# Mutating a minibinder against an Lrp/AsnC family regulator

Our target was an Lrp/AsnC family transcriptional regulator from *Vannielia litorea*.

Target sequence: MSDSPKKAYPFDQVDRQILRALQRDASLSQRGLADAVGLSQSACWRRLTAMREAGVIAGQTIRLDPAAVGLGLTVFMMIRTRHHSAAWLALFRRTIGNIPNVIDFYRIAGDYDYMFKVVAEDMNDFDRVYRQIIDKVELDAVTSYITMEAIADHRDLPI

Starting binder: SEYKKLGAGLFNALEVVEQMMGVGDTPELRYFRREIKKYMRKYKRGEVTEKDKVEIEKLLKKALDYVFDMIKEFQAQ

The predicted pose of the binder on its target:
């Protein structure tokens, strides 16, 4: 739990070098990382430990190629909700959060209230997800945008 | 409900077909758009029969398969 949620971590240039290296290759050993940034292993480890304890490093996972795993279709859905009670919105968020094809879920400003990134095997699989959403929740408007090409996706953060 | 899901399918397919007409307007897309609109009118009037439901799902599958083929062809360029 952070006790200073509004203030960014005070990175120096060495911290940034460490994070850049890890964003490129998180499988680096402690020695490999230290060598890549020009530090002793102990100095690198202390900096890394501090950043982990501060919550800067959110976790470690693997990245999958969506096409290689048969999920080569991405569709962005824009949603406007009809209901605005706290109870309804909580149910809506849980319902959408339980659909595994929705991999990103944002509340947004403007004419729409939410945006989803949906991954699917093909258009029929997307249609199944679409109908599931419409069946489970009462929505004012839904607009979907088919992606024709993922030009750049999940790029490193520019620290 | 199953009827509500059918309506959702019609609306989704129409939107998808119309978006793809912006990518490439083909006689097949124009055919699908016309047929989907016909069934959407029946749906809005509550006049969809059990036979219509079968024909609608066949139509939607063909339209969605065609759109996905267009997307794959675009990606292969």
């Amino acid at each position: 739990m952070s006790d200073s949620p509004k203030k960014a971590y005070p990175f120096d240039q060495v911290d940034r070098q460490i994070l850049r290296a890890l964003q490129r290759d998180a499988s680096l050993s402690q020695r490999g990382l230290a060598d890549a940034v020009g530090l002793s292993q102990s100095a690198c480890w202390r900096r890394l430990t501090a950043m982990r304890e501060a919550g800067v490093i959110a976790g470690q996972t693997i990245r999958l190629d969506p096409a290689a795993v048969g999920l080569g279709l991405t569709v962005f859905m824009m949603i406007r909700t009809r209901h605005h009670s706290a109870a309804w919105l909580a149910l809506f968020r849980r319902t959408i959060g339980n659909i595994p094809n929705v991999i990103d879920f944002y509340r947004i400003a403007g004419d729409y209230d939410y945006m989803f990134k949906v991954v699917a095997e093909d258009m029929n699989d997307f249609d199944r997800v679409y109908r599931q959403i419409i069946d489970k929740v009462e929505l004012d408007a839904v607009t979907s945008y088919i992606t024709m090409e993922a030009i750049a996706d999940h790029r490193d953060l520019p620290i | 409900s199953e009827y509500k899901k059918l309506g959702a399918g019609l609306f989704n397919a129409l939107e998808v077909v119309e978006q793809m007409m912006g990518v490439g307007d083909t006689p097949e897309l124009r055919y699908f758009r016309r047929e989907i609109k016909k069934y959407m009118r029946k749906y809005k009037r509550g006049e969809v029969t059990e036979k219509d439901k079968v024909e609608i799902e066949k139509l939607l599958k063909k339209a969605l398969d065609y759109v996905f083929d267009m997307i794959k062809e675009f990606q292969a360029q």

Every structure here was computed, and so was every verdict on whether binding rose, fell or held steady; nothing was measured.

## Trial 1: V16M

Let's begin in the binder's first helix, where V16 rested against target residues M123 and I146. Scored against the target, V16M gave a predicted gain in affinity and became the running best.

Methionine kept those neighbours and reached the target's S144, while the binder's N12 picked up target F126. A longer, flexible side chain probably filled this largely hydrophobic spot more completely.

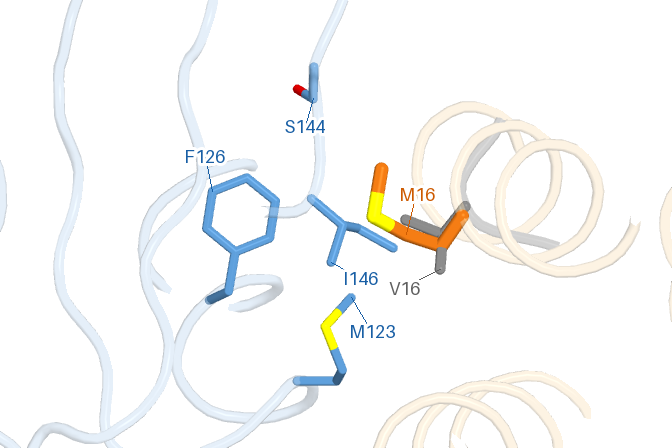
V16M beside target M123, F126, S144 and I146, with the old side chain gray, the new one orange and target residues blue. Dashes in these pictures mark polar contacts in a single prediction; the discussion ignores those that don't recur across predictions.

## Trial 2: N12L/L64H/D69E

Binder N12 touched target F126 and Y130 and hydrogen-bonded to D127. In the binder's third helix, L64 lay against target M123, N124 and D127, while D69 had no lasting contact. The predicted effect of N12L/L64H/D69E on binding was positive, and all three were carried forward.

L12 gave up the hydrogen bond but kept the same neighbours, plausibly suiting the aromatic rings better. H64 added a hydrogen bond to target N124, and E69 stayed clear of the interface. Binder F68 and I71 lost target M123, with F68 gaining G72. We cannot divide the credit among the mutations.

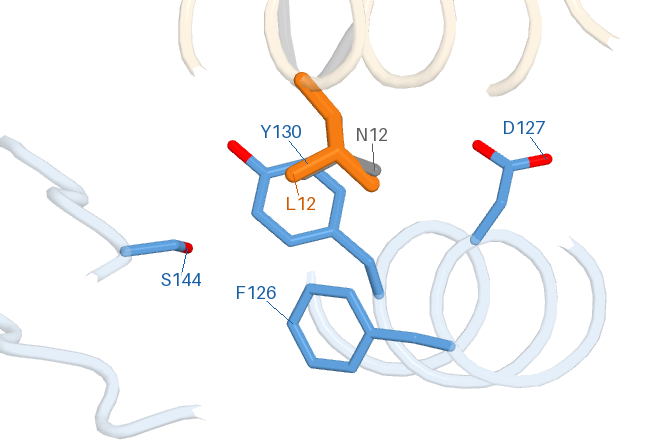
N12L with target F126, D127, Y130 and S144.

## Trial 3: M16W/F74H

Binder M16 sat against target M123, S144 and I146, and F74 against target M148. M16W/F74H was predicted to leave the binder far less able to bind.

Tryptophan reached target L73, V75 and F126 and hydrogen-bonded to S144, while H74 stayed on M148. Notice that extra contacts did not guarantee a better result. The rigid indole may have crowded the site, or histidine may have been too polar a partner for methionine.

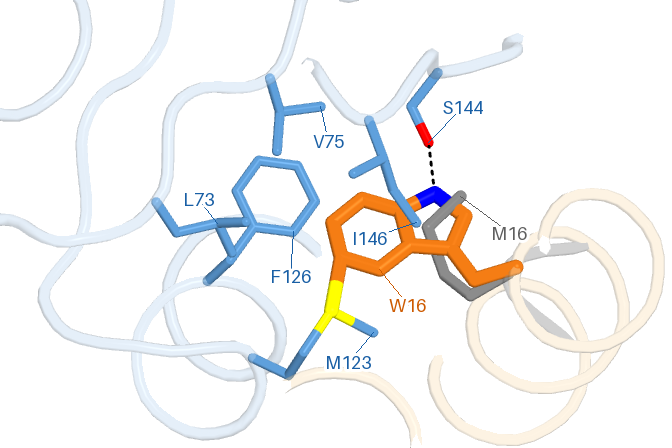
M16W among target L73, V75, M123, F126, S144 and I146.

## Trial 4: K4Y/E15A/V67L

Binder K4 leaned on target I134 and hydrogen-bonded to its backbone. E15 touched target T143 and S144, bonding to the S144 backbone, and V67 grazed target M123 and I146. We made the change K4Y/E15A/V67L, and the computed outcome was a steep decline in binding.

Y4 still touched I134 and L67 settled against M123, but both hydrogen bonds were gone, and A15 had no stable partner. Losing those polar anchors is a plausible explanation.

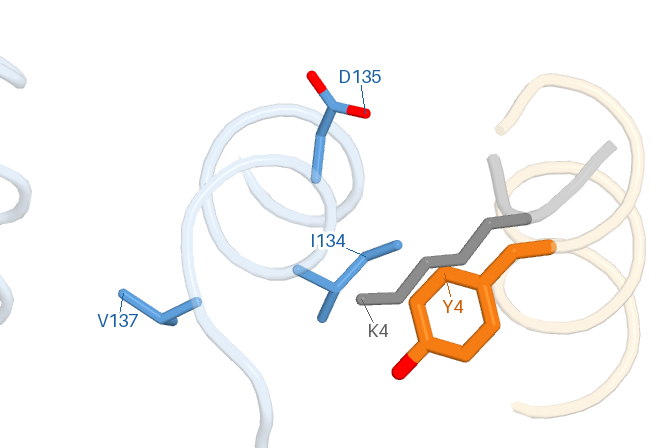
K4Y near target I134, D135 and V137.

## Trial 5: L60K

Binder L60 only brushed target R131. The L60K variant was expected to bind far less avidly than the running best.

Lysine formed a salt bridge with target D127, but also put a positive charge beside R131. The binder's E57 lost its own salt bridge to R131, K5 slipped off that residue, and S1 lost its backbone hydrogen bond to target D135. The new charge pair apparently cost more than it earned.

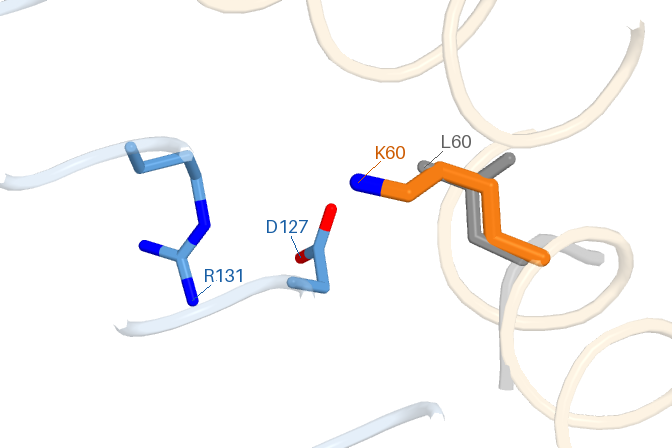
L60K with target D127 and R131.

## Trial 6: K4P/F11N/K61R

Binder K4 held target I134, F11 skimmed target Y130 and V142, and K61 was just within reach of target N124. Scored against the target, K4P/F11N/K61R showed a predicted loss in affinity.

N11 hydrogen-bonded to Y130 and R61 remained peripheral. Proline let go of I134, and binder S1 lost target D135. A loosened grip at the start of the helix may have outweighed the new bond.

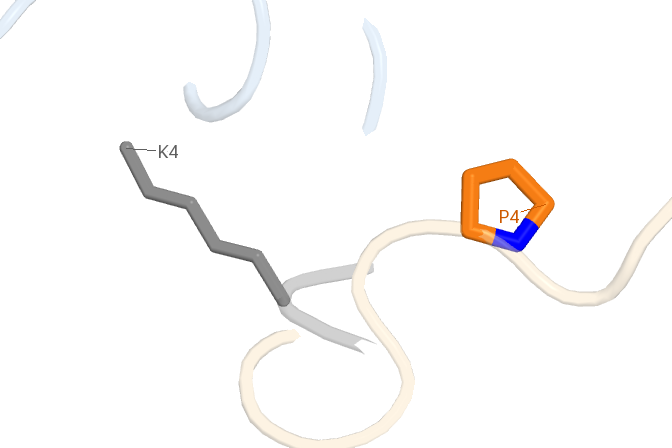
K4P, with the old binder laid onto the new pose and no target residue close enough to draw.

## Trial 7: L12G/H64Y/Q75W

Binder L12 lay across target F126, D127 and Y130. H64 hydrogen-bonded to target N124, and Q75 to the backbone of target M148. The modelled effect of L12G/H64Y/Q75W on binding was strongly negative.

Glycine hardly reached Y130, and tyrosine lost N124. W75 kept the backbone bond and added target G72. Glycine is a natural suspect, since it removes a hydrophobic side chain and favors helices poorly, but it was not tested alone.

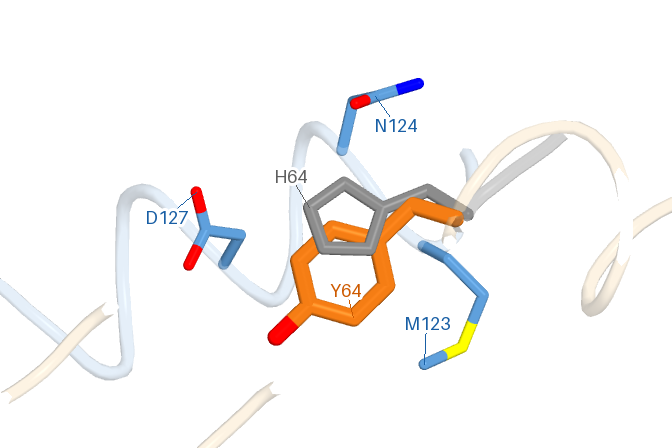
H64Y beside target M123, N124 and D127.

## Trial 8: F68I/F74N

Binder F68 touched target G72 and D122, and F74 touched target M148. F68I/F74N was predicted to leave the binder less able to bind.

I68 kept only D122, while N74 remained beside M148. Replacing both rings with smaller side chains, one of them polar, probably covered this end of the site less well.

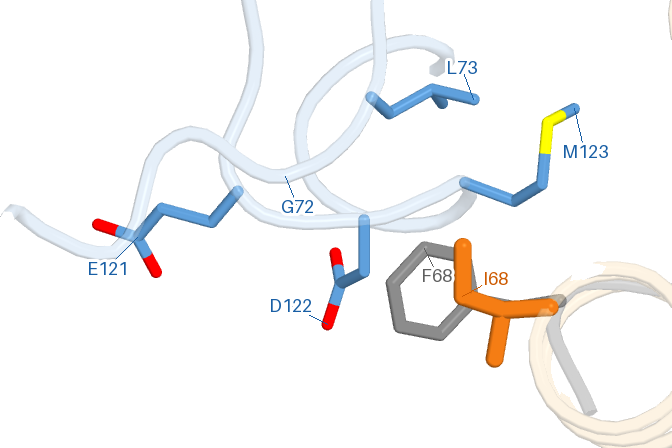
F68I with target G72, L73, E121, D122 and M123.

## Trial 9: L12V

We returned to binder L12, spanning target F126, D127 and Y130, and made the single change L12V. The predicted outcome was a decline in binding.

Valine kept the aromatic partners but no longer reached D127. Hydrophobicity alone seemed insufficient: leucine's extra length, and perhaps its greater comfort in a helix, appeared to matter.

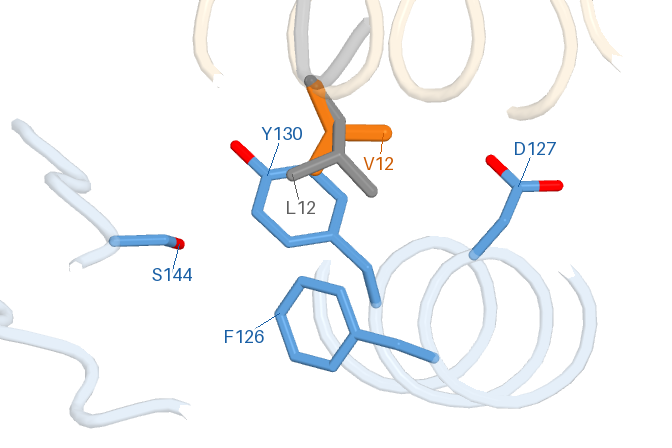
L12V with target F126, D127, Y130 and S144.

## Trial 10: S1V/M16F

Binder S1 made a backbone hydrogen bond to target D135, and M16 contacted target M123, S144 and I146. S1V/M16F was expected to bind less avidly than the running best.

V1 lost D135, while F16 kept methionine's neighbours and added target V75 and F126. As with tryptophan, a ring may have fitted less comfortably than a flexible chain, although both rings arrived with a second mutation.

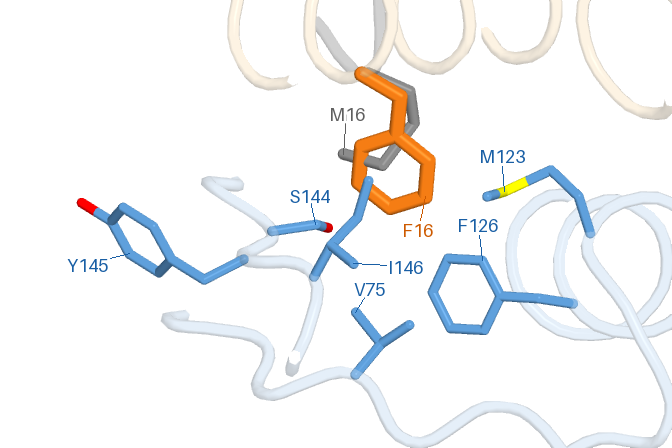
M16F among target V75, M123, F126, S144, Y145 and I146.

## Trial 11: A8K/F11L/F74W

Binder A8 nestled against target Y130, R131 and I134. F11 lightly touched target Y130 and V142, and F74 met target M148. When scored, A8K/F11L/F74W showed a large predicted loss in affinity.

The variant could not be placed reliably on the target, so we had no contacts to interpret. One guess is that lysine was too long for alanine's space and was repelled by R131.

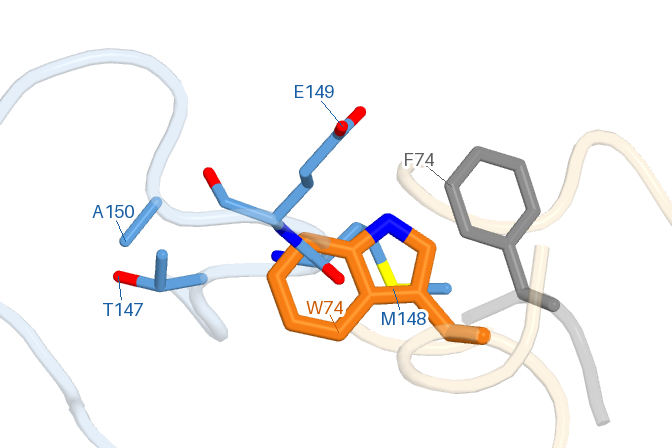
F74W near target T147, M148, E149 and A150, with the variant laid onto the earlier design's pose.

## Trial 12: L12H/M16N

Binder L12 and M16 sat a helical turn apart, together covering a target patch that included M123, F126, Y130 and I146. The computed effect of L12H/M16N on binding was sharply negative.

Again, no trustworthy arrangement of the complex emerged. Making both side chains polar presumably removed much of the hydrophobic drive to associate.

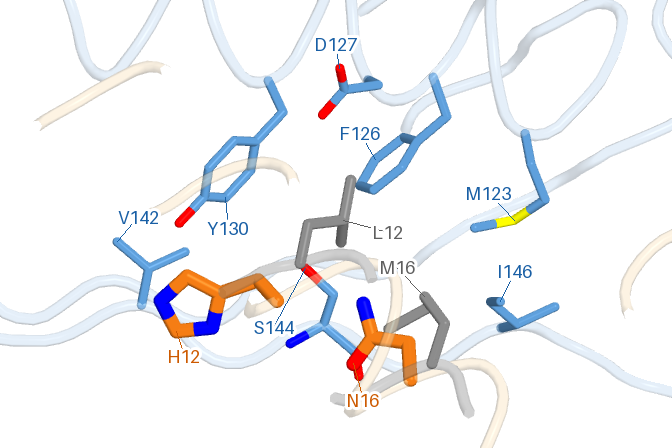
L12H/M16N with target M123, F126, D127, Y130, V142, S144 and I146.

## Trial 13: K61P

Binder K61 made only glancing contact with target N124. K61P was predicted to leave the binder less able to bind.

Proline grazed N124 too, and binder K5 lost target R131. The local contacts explained little; more likely, proline disturbed the third helix, since it cannot donate a backbone hydrogen bond.

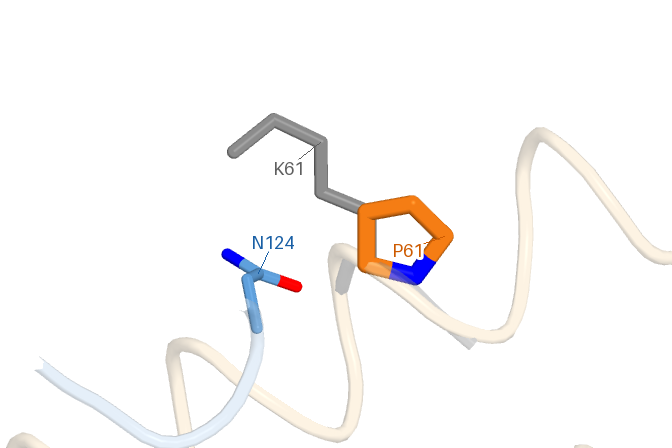
K61P near target N124.

## Trial 14: E57D

Binder E57 formed a salt bridge with target R131. We made the change E57D, and the modelled outcome was a decline in binding.

Aspartate carried the same charge but held no lasting contact. Being one methylene shorter, it apparently could not reach the arginine.

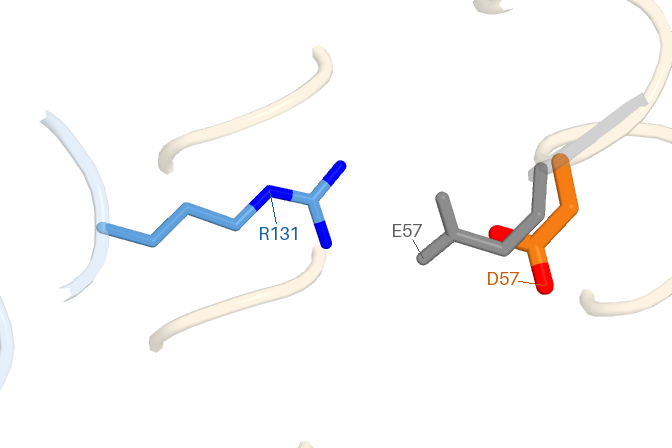
E57D with target R131.

## Trial 15: L12Y

Once more we started from binder L12, against target F126, D127 and Y130. L12Y was expected to bind much less avidly than the running best.

Tyrosine kept those partners and added target M123. Meanwhile, binder M16 lost target S144, and F68 moved from target G72 to M123, suggesting that the ring pushed the interface out of its fit. Taken with valine, this pointed to a narrow size preference.

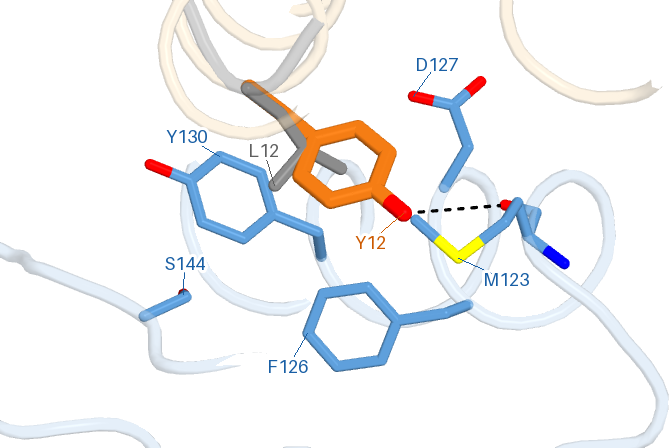
L12Y among target M123, F126, D127, Y130 and S144.

## Trial 16: K5L/Q75R

Binder K5 lay against target R131 and D135, while Q75 hydrogen-bonded to the backbone of target M148. Scored against the target, K5L/Q75R gave a predicted gain in affinity and became the running best.

L5 kept lysine's neighbours without placing a positive charge near R131. R75 bonded to the backbones of both M148 and target G72, as suits a long hydrogen-bond donor. Either mutation could have helped. Binder S1 lost its bond to D135, so that bond seemed dispensable.

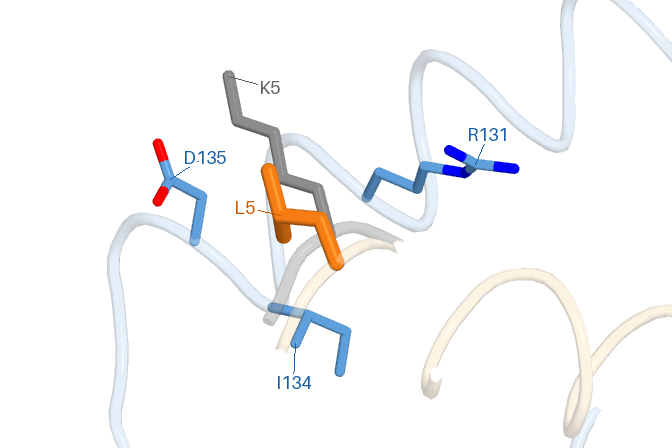
K5L beside target R131, I134 and D135.

## Trial 17: E15L/L60A

Binder E15 touched target T143 and S144 and bonded to the S144 backbone, while L60 brushed target R131. The predicted effect of E15L/L60A on binding was strongly negative.

L15 retained only a contact with S144, without the hydrogen bond. A60 lost touch with the target, and binder A8 lost target Y130. As with E15A, the missing bond was a plausible cause, though L60 may also have supported the binder's fold.

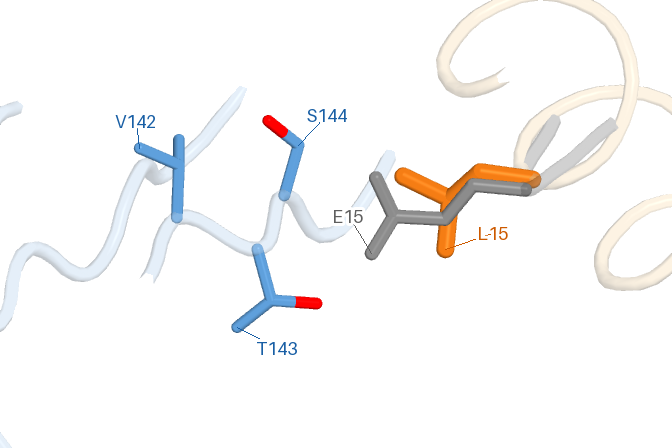
E15L with target V142, T143 and S144.

## Trial 18: L5A/R75L

Binder L5 rested on target R131 and D135, and R75 bonded to the backbones of target G72 and M148. L5A/R75L was predicted to leave the binder less able to bind.

A5 kept only R131, and L75 touched target E149 but lost the hydrogen bonds. Binder S1 regained D135, which apparently did not make up for the reduced coverage and missing bonds.

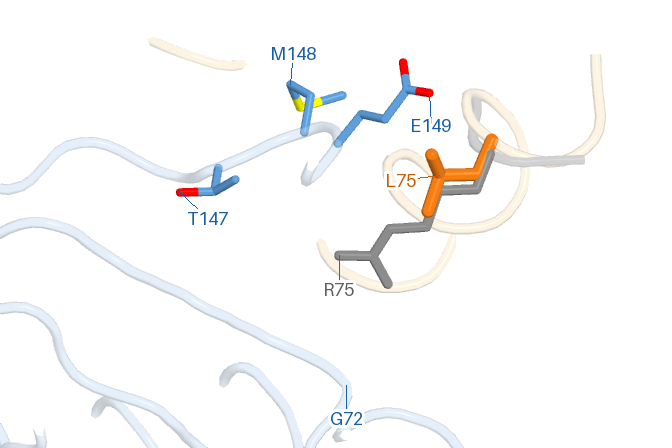
R75L with target G72, T147, M148 and E149.

## The overall best

The best design came from trial 16 and carried K5L/N12L/V16M/L64H/D69E/Q75R. It was predicted to bind far better than the starting binder, with a confidently modelled interface.

Final binder: SEYKLLGAGLFLALEMVEQMMGVGDTPELRYFRREIKKYMRKYKRGEVTEKDKVEIEKLLKKAHDYVFEMIKEFRAQ

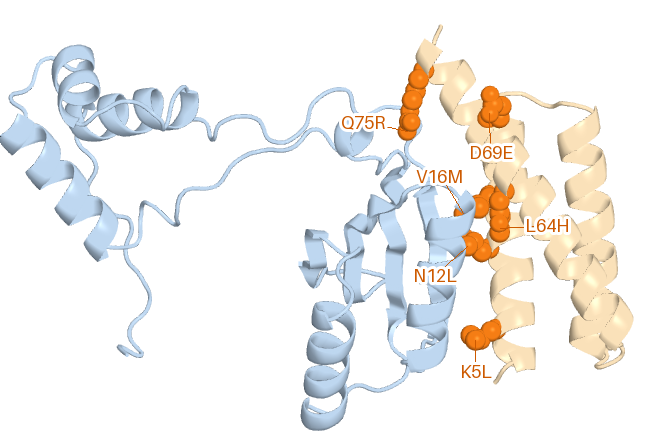
The whole final complex, with the target pale blue, the binder pale orange and side chains that differ from the start as orange spheres.

## What this target wants

So what did the predictions favor? At the centre, they favored medium-sized hydrophobic side chains: leucine at binder position 12, against target F126 and Y130, and methionine at 16, against target M123 and I146. Binder M20, V23, I71 and F74 extended that cover over target M148, and F68 met target G72 and D122. The best design also kept a small alanine at 8 and had leucine at 5.

Around that core, they favored polar side chains with enough reach. Binder E57 paired with target R131, and H64 and D65 bonded to target N124. Binder K4, E15, Q19 and R75 bonded to the target's backbone, at I134, S144, S144/I146 and G72/M148 respectively. Many of these positions changed only in combination, or never, so their individual worth remained uncertain.

The single mutations argued against shrinking binder position 12 or giving it a bulky ring, shortening E57, putting a positive charge at 60 beside target R131, and placing proline within the third helix. The combined ones cautioned against rings at 16, a polar core and lost backbone bonds. Throughout, the predictions favored a good fit over simply touching more of the target.